Student: The target is a DUF4440 domain-containing protein from Bacteroidota.

Target sequence: MKSSKKLFVKVLLLVVSSASMFAQDKDTEAVKAVLKQYNTAIEKLDVTGTEKLFTSDSKIYESGGNEGSYAHYLEHHLAPEMKAFKSFTFSDYKVAVTVSGEYAFSTETYNYTIVVAKDNKELKRKGIGTSVLKKMNGQWKIMMSHNSSRK

Starting minibinder sequence: GPFAFVEIKERRGTRVYVAVTLEGHPKMYFDVTVAPDATDDEIAAAVRVALKAATGEDVDQYDFVFLPDE

Folding the sequences together gives this model.
């Protein structure tokens, strides 16, 4: 009785610990997938439907500018800006993600190259993005993001 | 981004009417004076002066990118 009870508690703790590690690994991959979906839309120059990747009350910052919610940023900046590009290509992309409960924190580092549609000028920059994501109804969404770049 | 997006709305002799999109700002409109045959780079130089006056920012940090003509 006493030894059987101690063994049961040990087995339960191991199972809980293992399930937590698998859940955290899946959360990390799910967060990376959200970031990849957004970056893929940028590279395709087609940001249709990307609002679903963000919370409705998201806070977007870019290069020291406050862009408001993603819906506002999309309408006033991102979608019109895509018309100016012939191509947008990420390179040397790296991402680090930390998951803590229902929140995740990411740092992205990358280079990008833009070819301008009007004159074929090539623009190259180095970028860093930091994001906070929230798990909502089993889905990870970006709630805050700041991207900046330099030549 | 680190871009000032310029849309030429109208071009009349020495006057060019542009819309400028810059992050952290509402869309801005400028009527700039340039040569009648001014290039986009020459228009951008005039717009950069107007943008600095309107925002007080270090506008040299921005790459100016023109939207395609209609």

Tutor: All structures and effects on binding discussed here are computed by a model, not measured.

Student: The first variant is F5E. On the binder's first strand, F5 rests against the target's E81, A84 and F85. What does glutamate do there?

Tutor: Predicted binding is reduced. E5 keeps only the contact with E81, which puts two negative charges together, although binder F3 now reaches E81 and F85. The likely costs are repulsion and lost nonpolar packing. The starting design remains the running best.

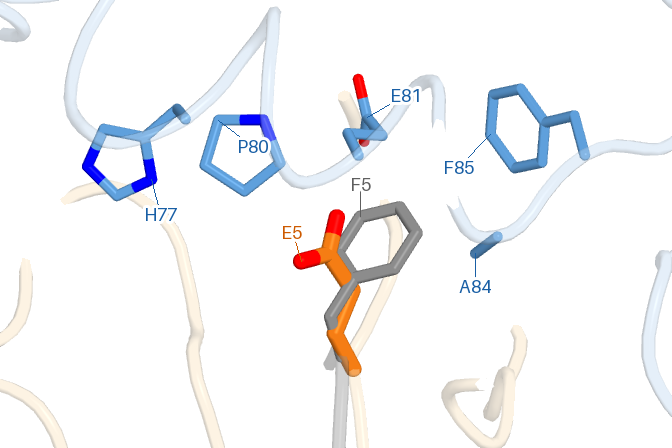
F5E near target H77, E81, A84 and F85, with the old side chain gray, the new one orange and target residues blue. In every panel, a dashed line is a polar contact in that particular model; the text follows the consensus of the predictions, so the two can differ.

Student: What about V65W? This valine, on the binder's fourth strand, touches target V116.

Tutor: It is expected to hurt badly. The model cannot place this variant on the target with confidence, so there are no new contacts to interpret. Tryptophan may simply be too large for the space that valine fills.

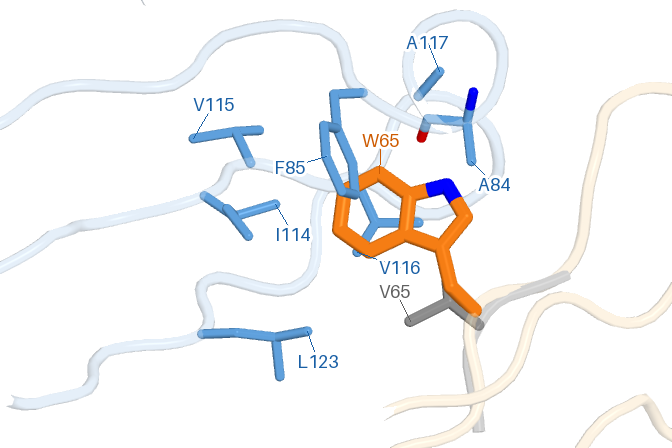
V65W laid onto the earlier design's pose, near target F85, I114, V116 and L123.

Student: Binder G24, in a loop, makes a backbone hydrogen bond to target E67. How does G24M fare?

Tutor: Predicted binding is essentially unchanged. The methionine lies against target G65, the hydrogen bond disappears, and several contacts shift elsewhere. Gains and losses may cancel, and glycine stays.

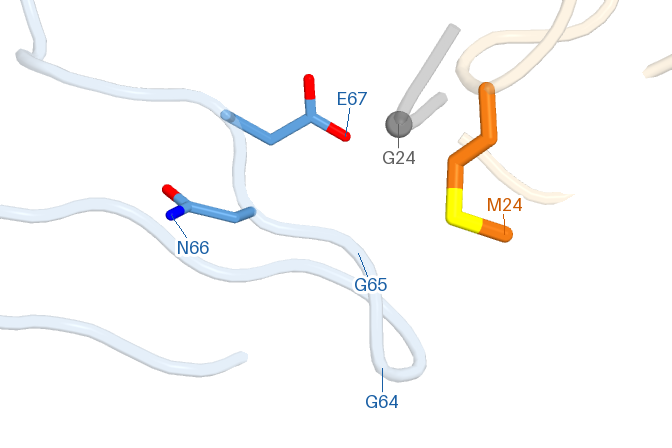
G24M beside target G64, G65, N66 and E67.

Student: D41E lengthens an acid on the binder's first helix that forms a salt bridge with target K121. Does that matter?

Tutor: By the model, the variant is about as likely to bind as before. E41 has no lasting contact with the target, which suggests that the bridge contributes little. The mutation is not kept.

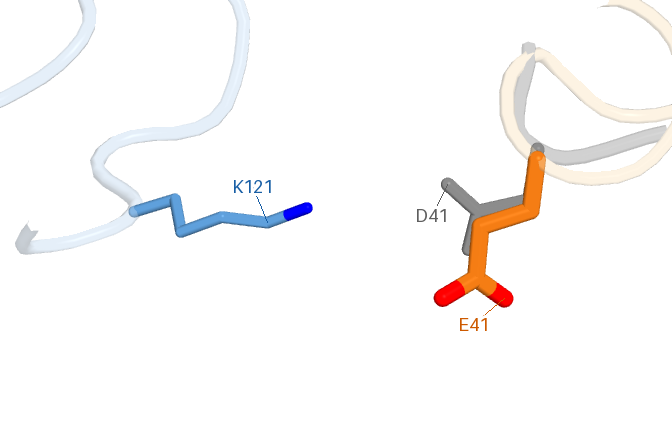
D41E with target K121.

Student: Binder loop residue E23 touches target E62, E67 and H77, and lies near E81 too. What happens with E23A?

Tutor: Predicted binding is improved, and this becomes the running best. Alanine only grazes target E62, G65 and E67, so the benefit probably comes from taking a negative charge away from three target acids. Giving up contact can pay when that contact is repulsive.

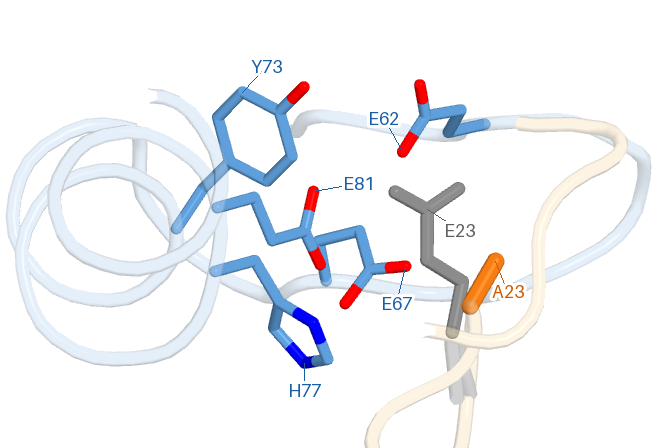
E23A among target E62, E67, H77 and E81.

Student: With A23 in place, what does P2Q do? The binder's loop proline leans on target R125.

Tutor: It leaves predicted binding about the same. Glutamine meets target S63 instead, and binder G1 loses its backbone hydrogen bond to target E62. Neither old contact appears essential, and P2 stays.

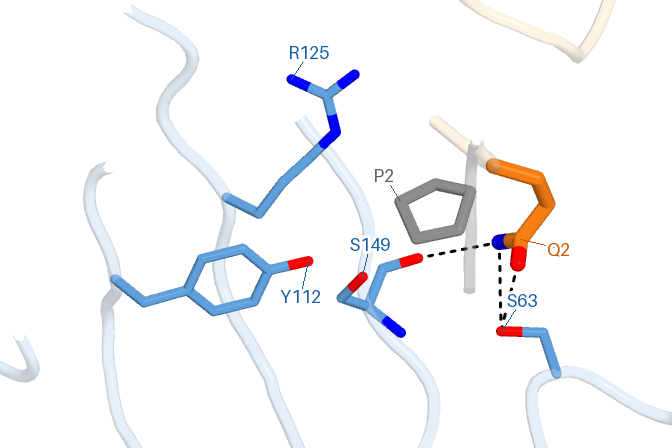
P2Q near target S63, Y112, R125 and S149.

Student: L67V shortens a binder loop residue that sits against target A84. What is the effect?

Tutor: It is predicted to diminish binding. Valine only brushes target A84 and K118, and neighboring binder P68 loses touch with target K83. Binder G1 and P2 also lose contacts. The shorter side chain probably cannot reach the target helix well.

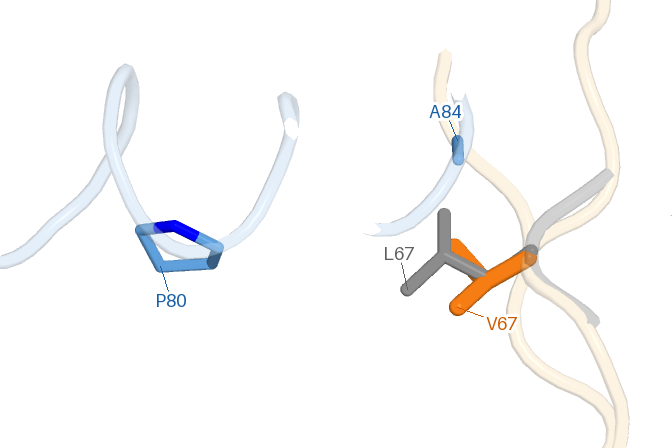
L67V near target P80 and A84.

Student: F5K replaces the binder's ring over target E81, A84 and F85 with a positive charge. How does that compare?

Tutor: The model makes it less likely to bind than the running best. Lysine forms a salt bridge with E81 and a hydrogen bond to target H77, but leaves A84 and F85. Since either charge does worse here, covering that nonpolar patch seems to matter more than pairing with the acid.

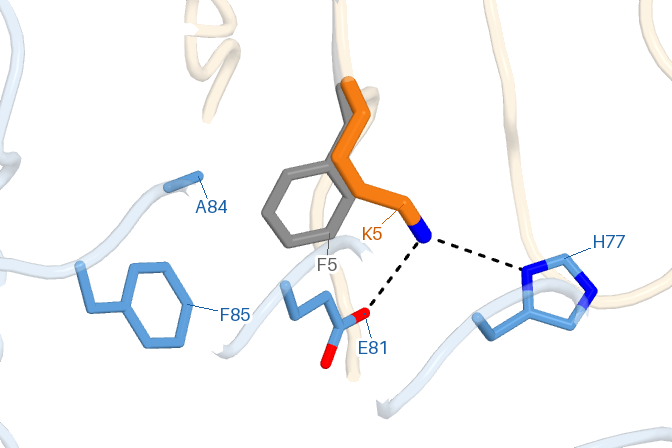
F5K with target H77, E81, A84 and F85.

Student: And L67M, at the binder leucine that touches target A84?

Tutor: This mutation is expected to help, and it joins E23A in the running best. Methionine contacts both K83 and A84 on the target, while binder D63 regains a contact with target L123 that was lost with E23A. Taken with the valine result, this suggests that the position rewards reach and flexibility.

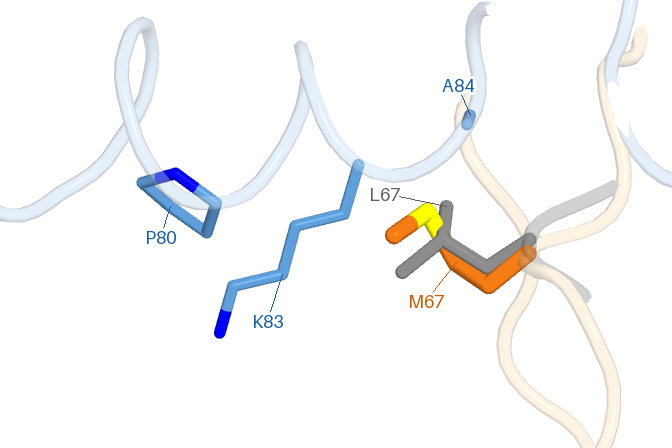
L67M beside target P80, K83 and A84.

Student: On the binder's first helix, D40 makes a salt bridge with target K118. What comes of D40W?

Tutor: Predicted binding is reduced. Tryptophan lies against K118, as does binder F66 now, but the charge pair is gone. Packing around this lysine apparently does not make up for losing an acidic partner.

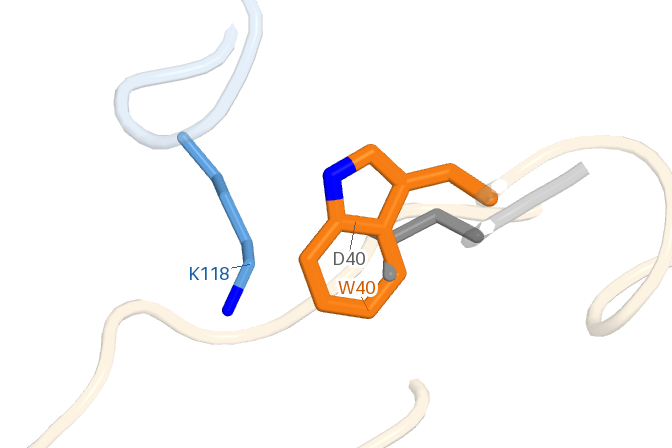
D40W with target K118.

Student: Binder loop residue F3 nestles against target Y112, I114 and L123. What does the larger ring of F3W do?

Tutor: The model expects it to hurt. Tryptophan keeps those partners and adds target R125, so the contacts alone do not explain the result. The extra bulk may fit less comfortably.

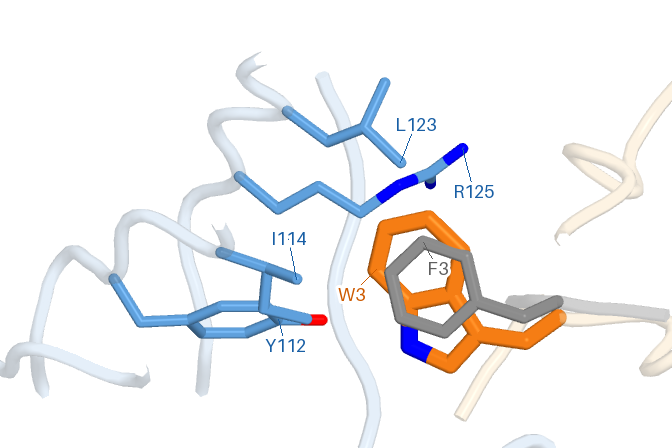
F3W among target Y112, I114, L123 and R125.

Student: H25Y changes a binder loop residue that only skims target H77. What is predicted?

Tutor: There is no appreciable change in predicted binding. Y25 makes a backbone hydrogen bond to H77, an interaction that should not require a tyrosine side chain. The running best keeps histidine.

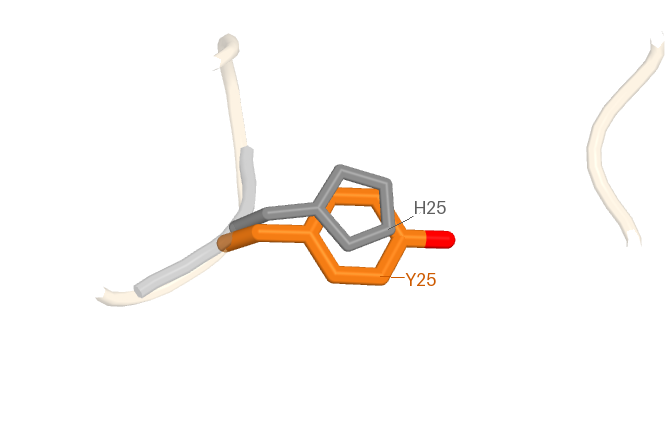
H25Y on the binder, with no target residue close enough to be drawn.

Student: F5Y adds just a hydroxyl to the binder's ring against target E81, A84 and F85. How does it do?

Tutor: It is predicted to diminish binding. Tyrosine retains the packing and adds a hydrogen bond to E81, while binder D63 loses its contact with target L123. That offers no clear explanation, though partly burying a hydroxyl can cost more than its hydrogen bond returns. Phenylalanine stays.

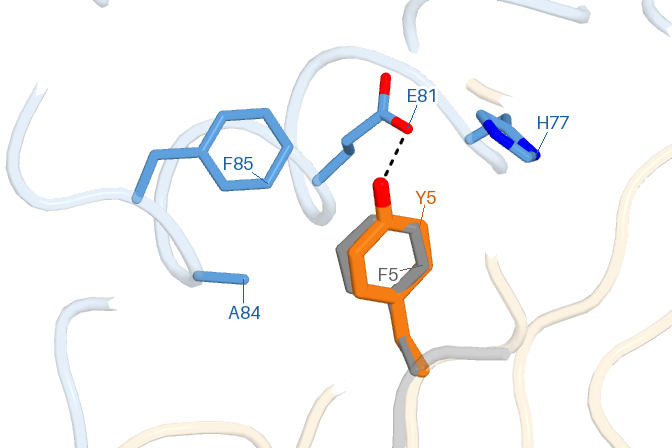
F5Y near target H77, E81, A84 and F85.

Student: Binder Y62 sits in a loop and has no consistent contact with the target. What about Y62E?

Tutor: It is predicted to boost binding greatly, and it is carried into the running best. The binder's new E62 lies against target K151 and forms a salt bridge with it, alongside binder D63. Elsewhere, binder G1 trades its bond to the target's own E62 for a backbone-to-backbone hydrogen bond with target S149. Binder P2 moves from target R125 to S63, binder T21 gains a hydrogen bond to target E81, and binder D41 loses its bridge. The added charge pair is the likely driver, though these shifts may contribute.

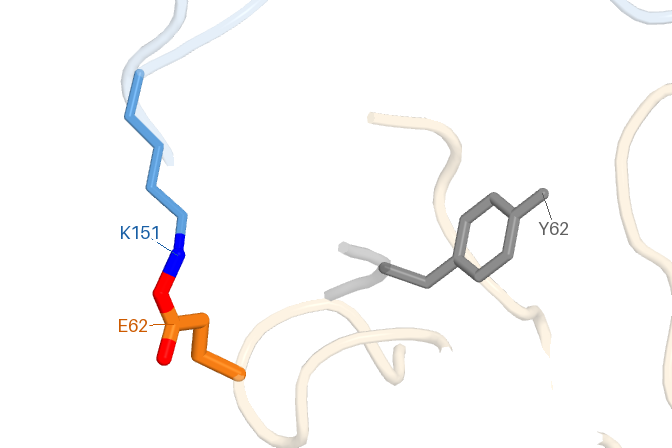
Y62E near target K151, with the old binder laid onto the new pose.

Student: Next door in that loop, binder D63 forms salt bridges with target R125 and K151. What follows from D63V?

Tutor: By the model, this variant is far less likely to bind, and no reliable bound arrangement emerges. Valine cannot pair with either positive charge, so the aspartate is probably an anchor that the neighboring glutamate cannot replace.

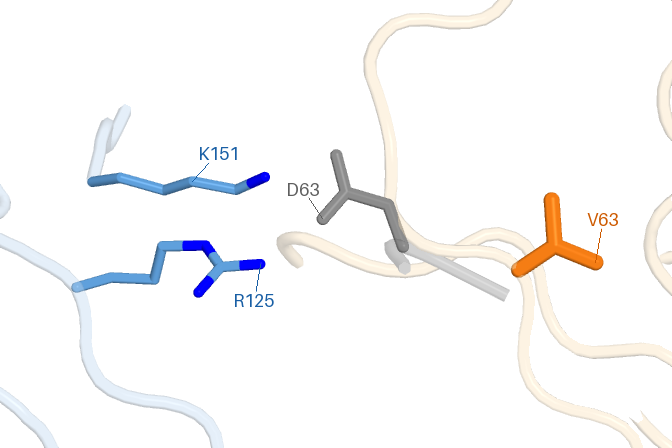
D63V laid onto the earlier design's pose, with target R125 and K151.

Student: In the running best, binder F3 touches target R125 as well as Y112, I114 and L123. How does F3E fare?

Tutor: Predicted binding is reduced. Glutamate makes a salt bridge with R125 but gives up the ring's packing, and binder G1 loses its bond to target S149. As with F5K, a charge pair seems a poor trade for nonpolar contact.

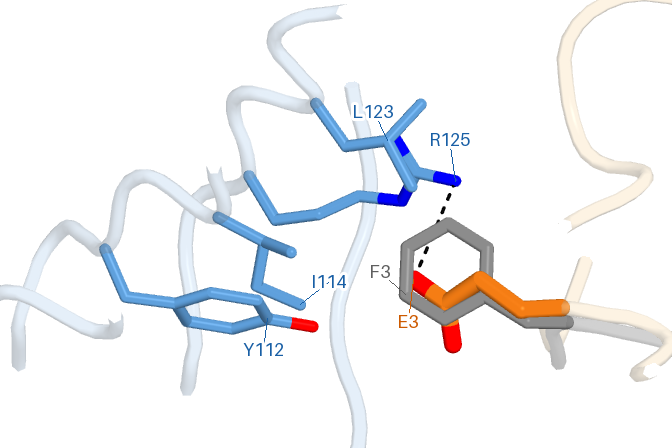
F3E among target Y112, I114, L123 and R125.

Student: At the binder's N-terminus, G1 bonds backbone to backbone with target S149. What does G1N do?

Tutor: Predicted binding is effectively unchanged. Asparagine makes the same hydrogen bond, presumably because only main-chain atoms are involved. Glycine is retained.

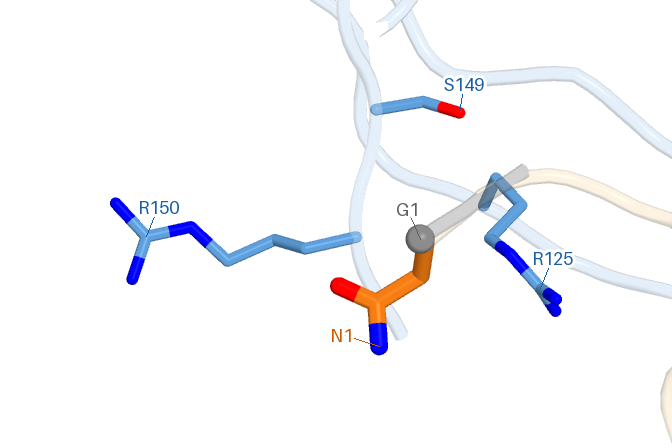
G1N near target R125, S149 and R150.

Student: Which design ranks highest overall?

Tutor: The one carrying E23A, L67M and Y62E. Its predicted binding is much improved over the start, and its interface is modelled with confidence.

Final sequence: GPFAFVEIKERRGTRVYVAVTLAGHPKMYFDVTVAPDATDDEIAAAVRVALKAATGEDVDQEDFVFMPDE

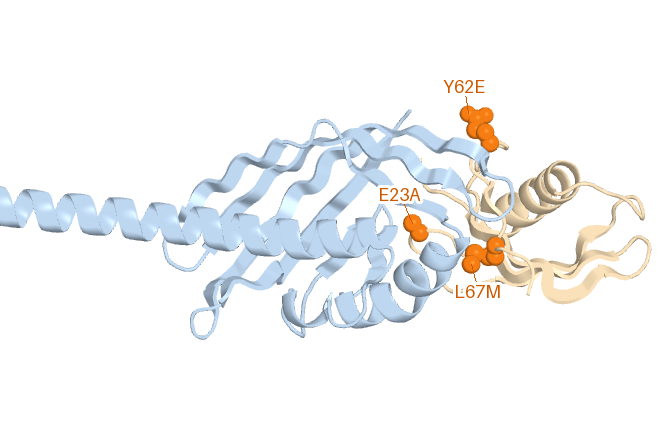
The whole final complex, with the target pale blue, the binder pale orange and the side chains that differ from the start as orange spheres.

Student: So what does this target want from a binder?

Tutor: The predictions favor well-sized nonpolar side chains at four binder positions: phenylalanine at 3 against target Y112, I114 and L123, phenylalanine at 5 over target A84 and F85, compact valine at 65 against target V116, and long, flexible methionine at 67 reaching target K83 and A84.

They also favor binder acids facing certain target bases: D63 with R125 and K151, E62 with K151, and D40 with K118. At binder position 23, beside the target's acidic E62, E67 and E81, small neutral alanine is preferred to glutamate. Binder positions 1, 2, 24, 25 and 41 each tolerate the one substitution tried.

The predictions argue against tryptophan at 3, 40 or 65, glutamate at 3, a charge or hydroxyl at 5, shortening 67 to valine, and removing the acid at 63. A new salt bridge or hydrogen bond does not ensure better predicted binding, especially when it displaces nonpolar packing.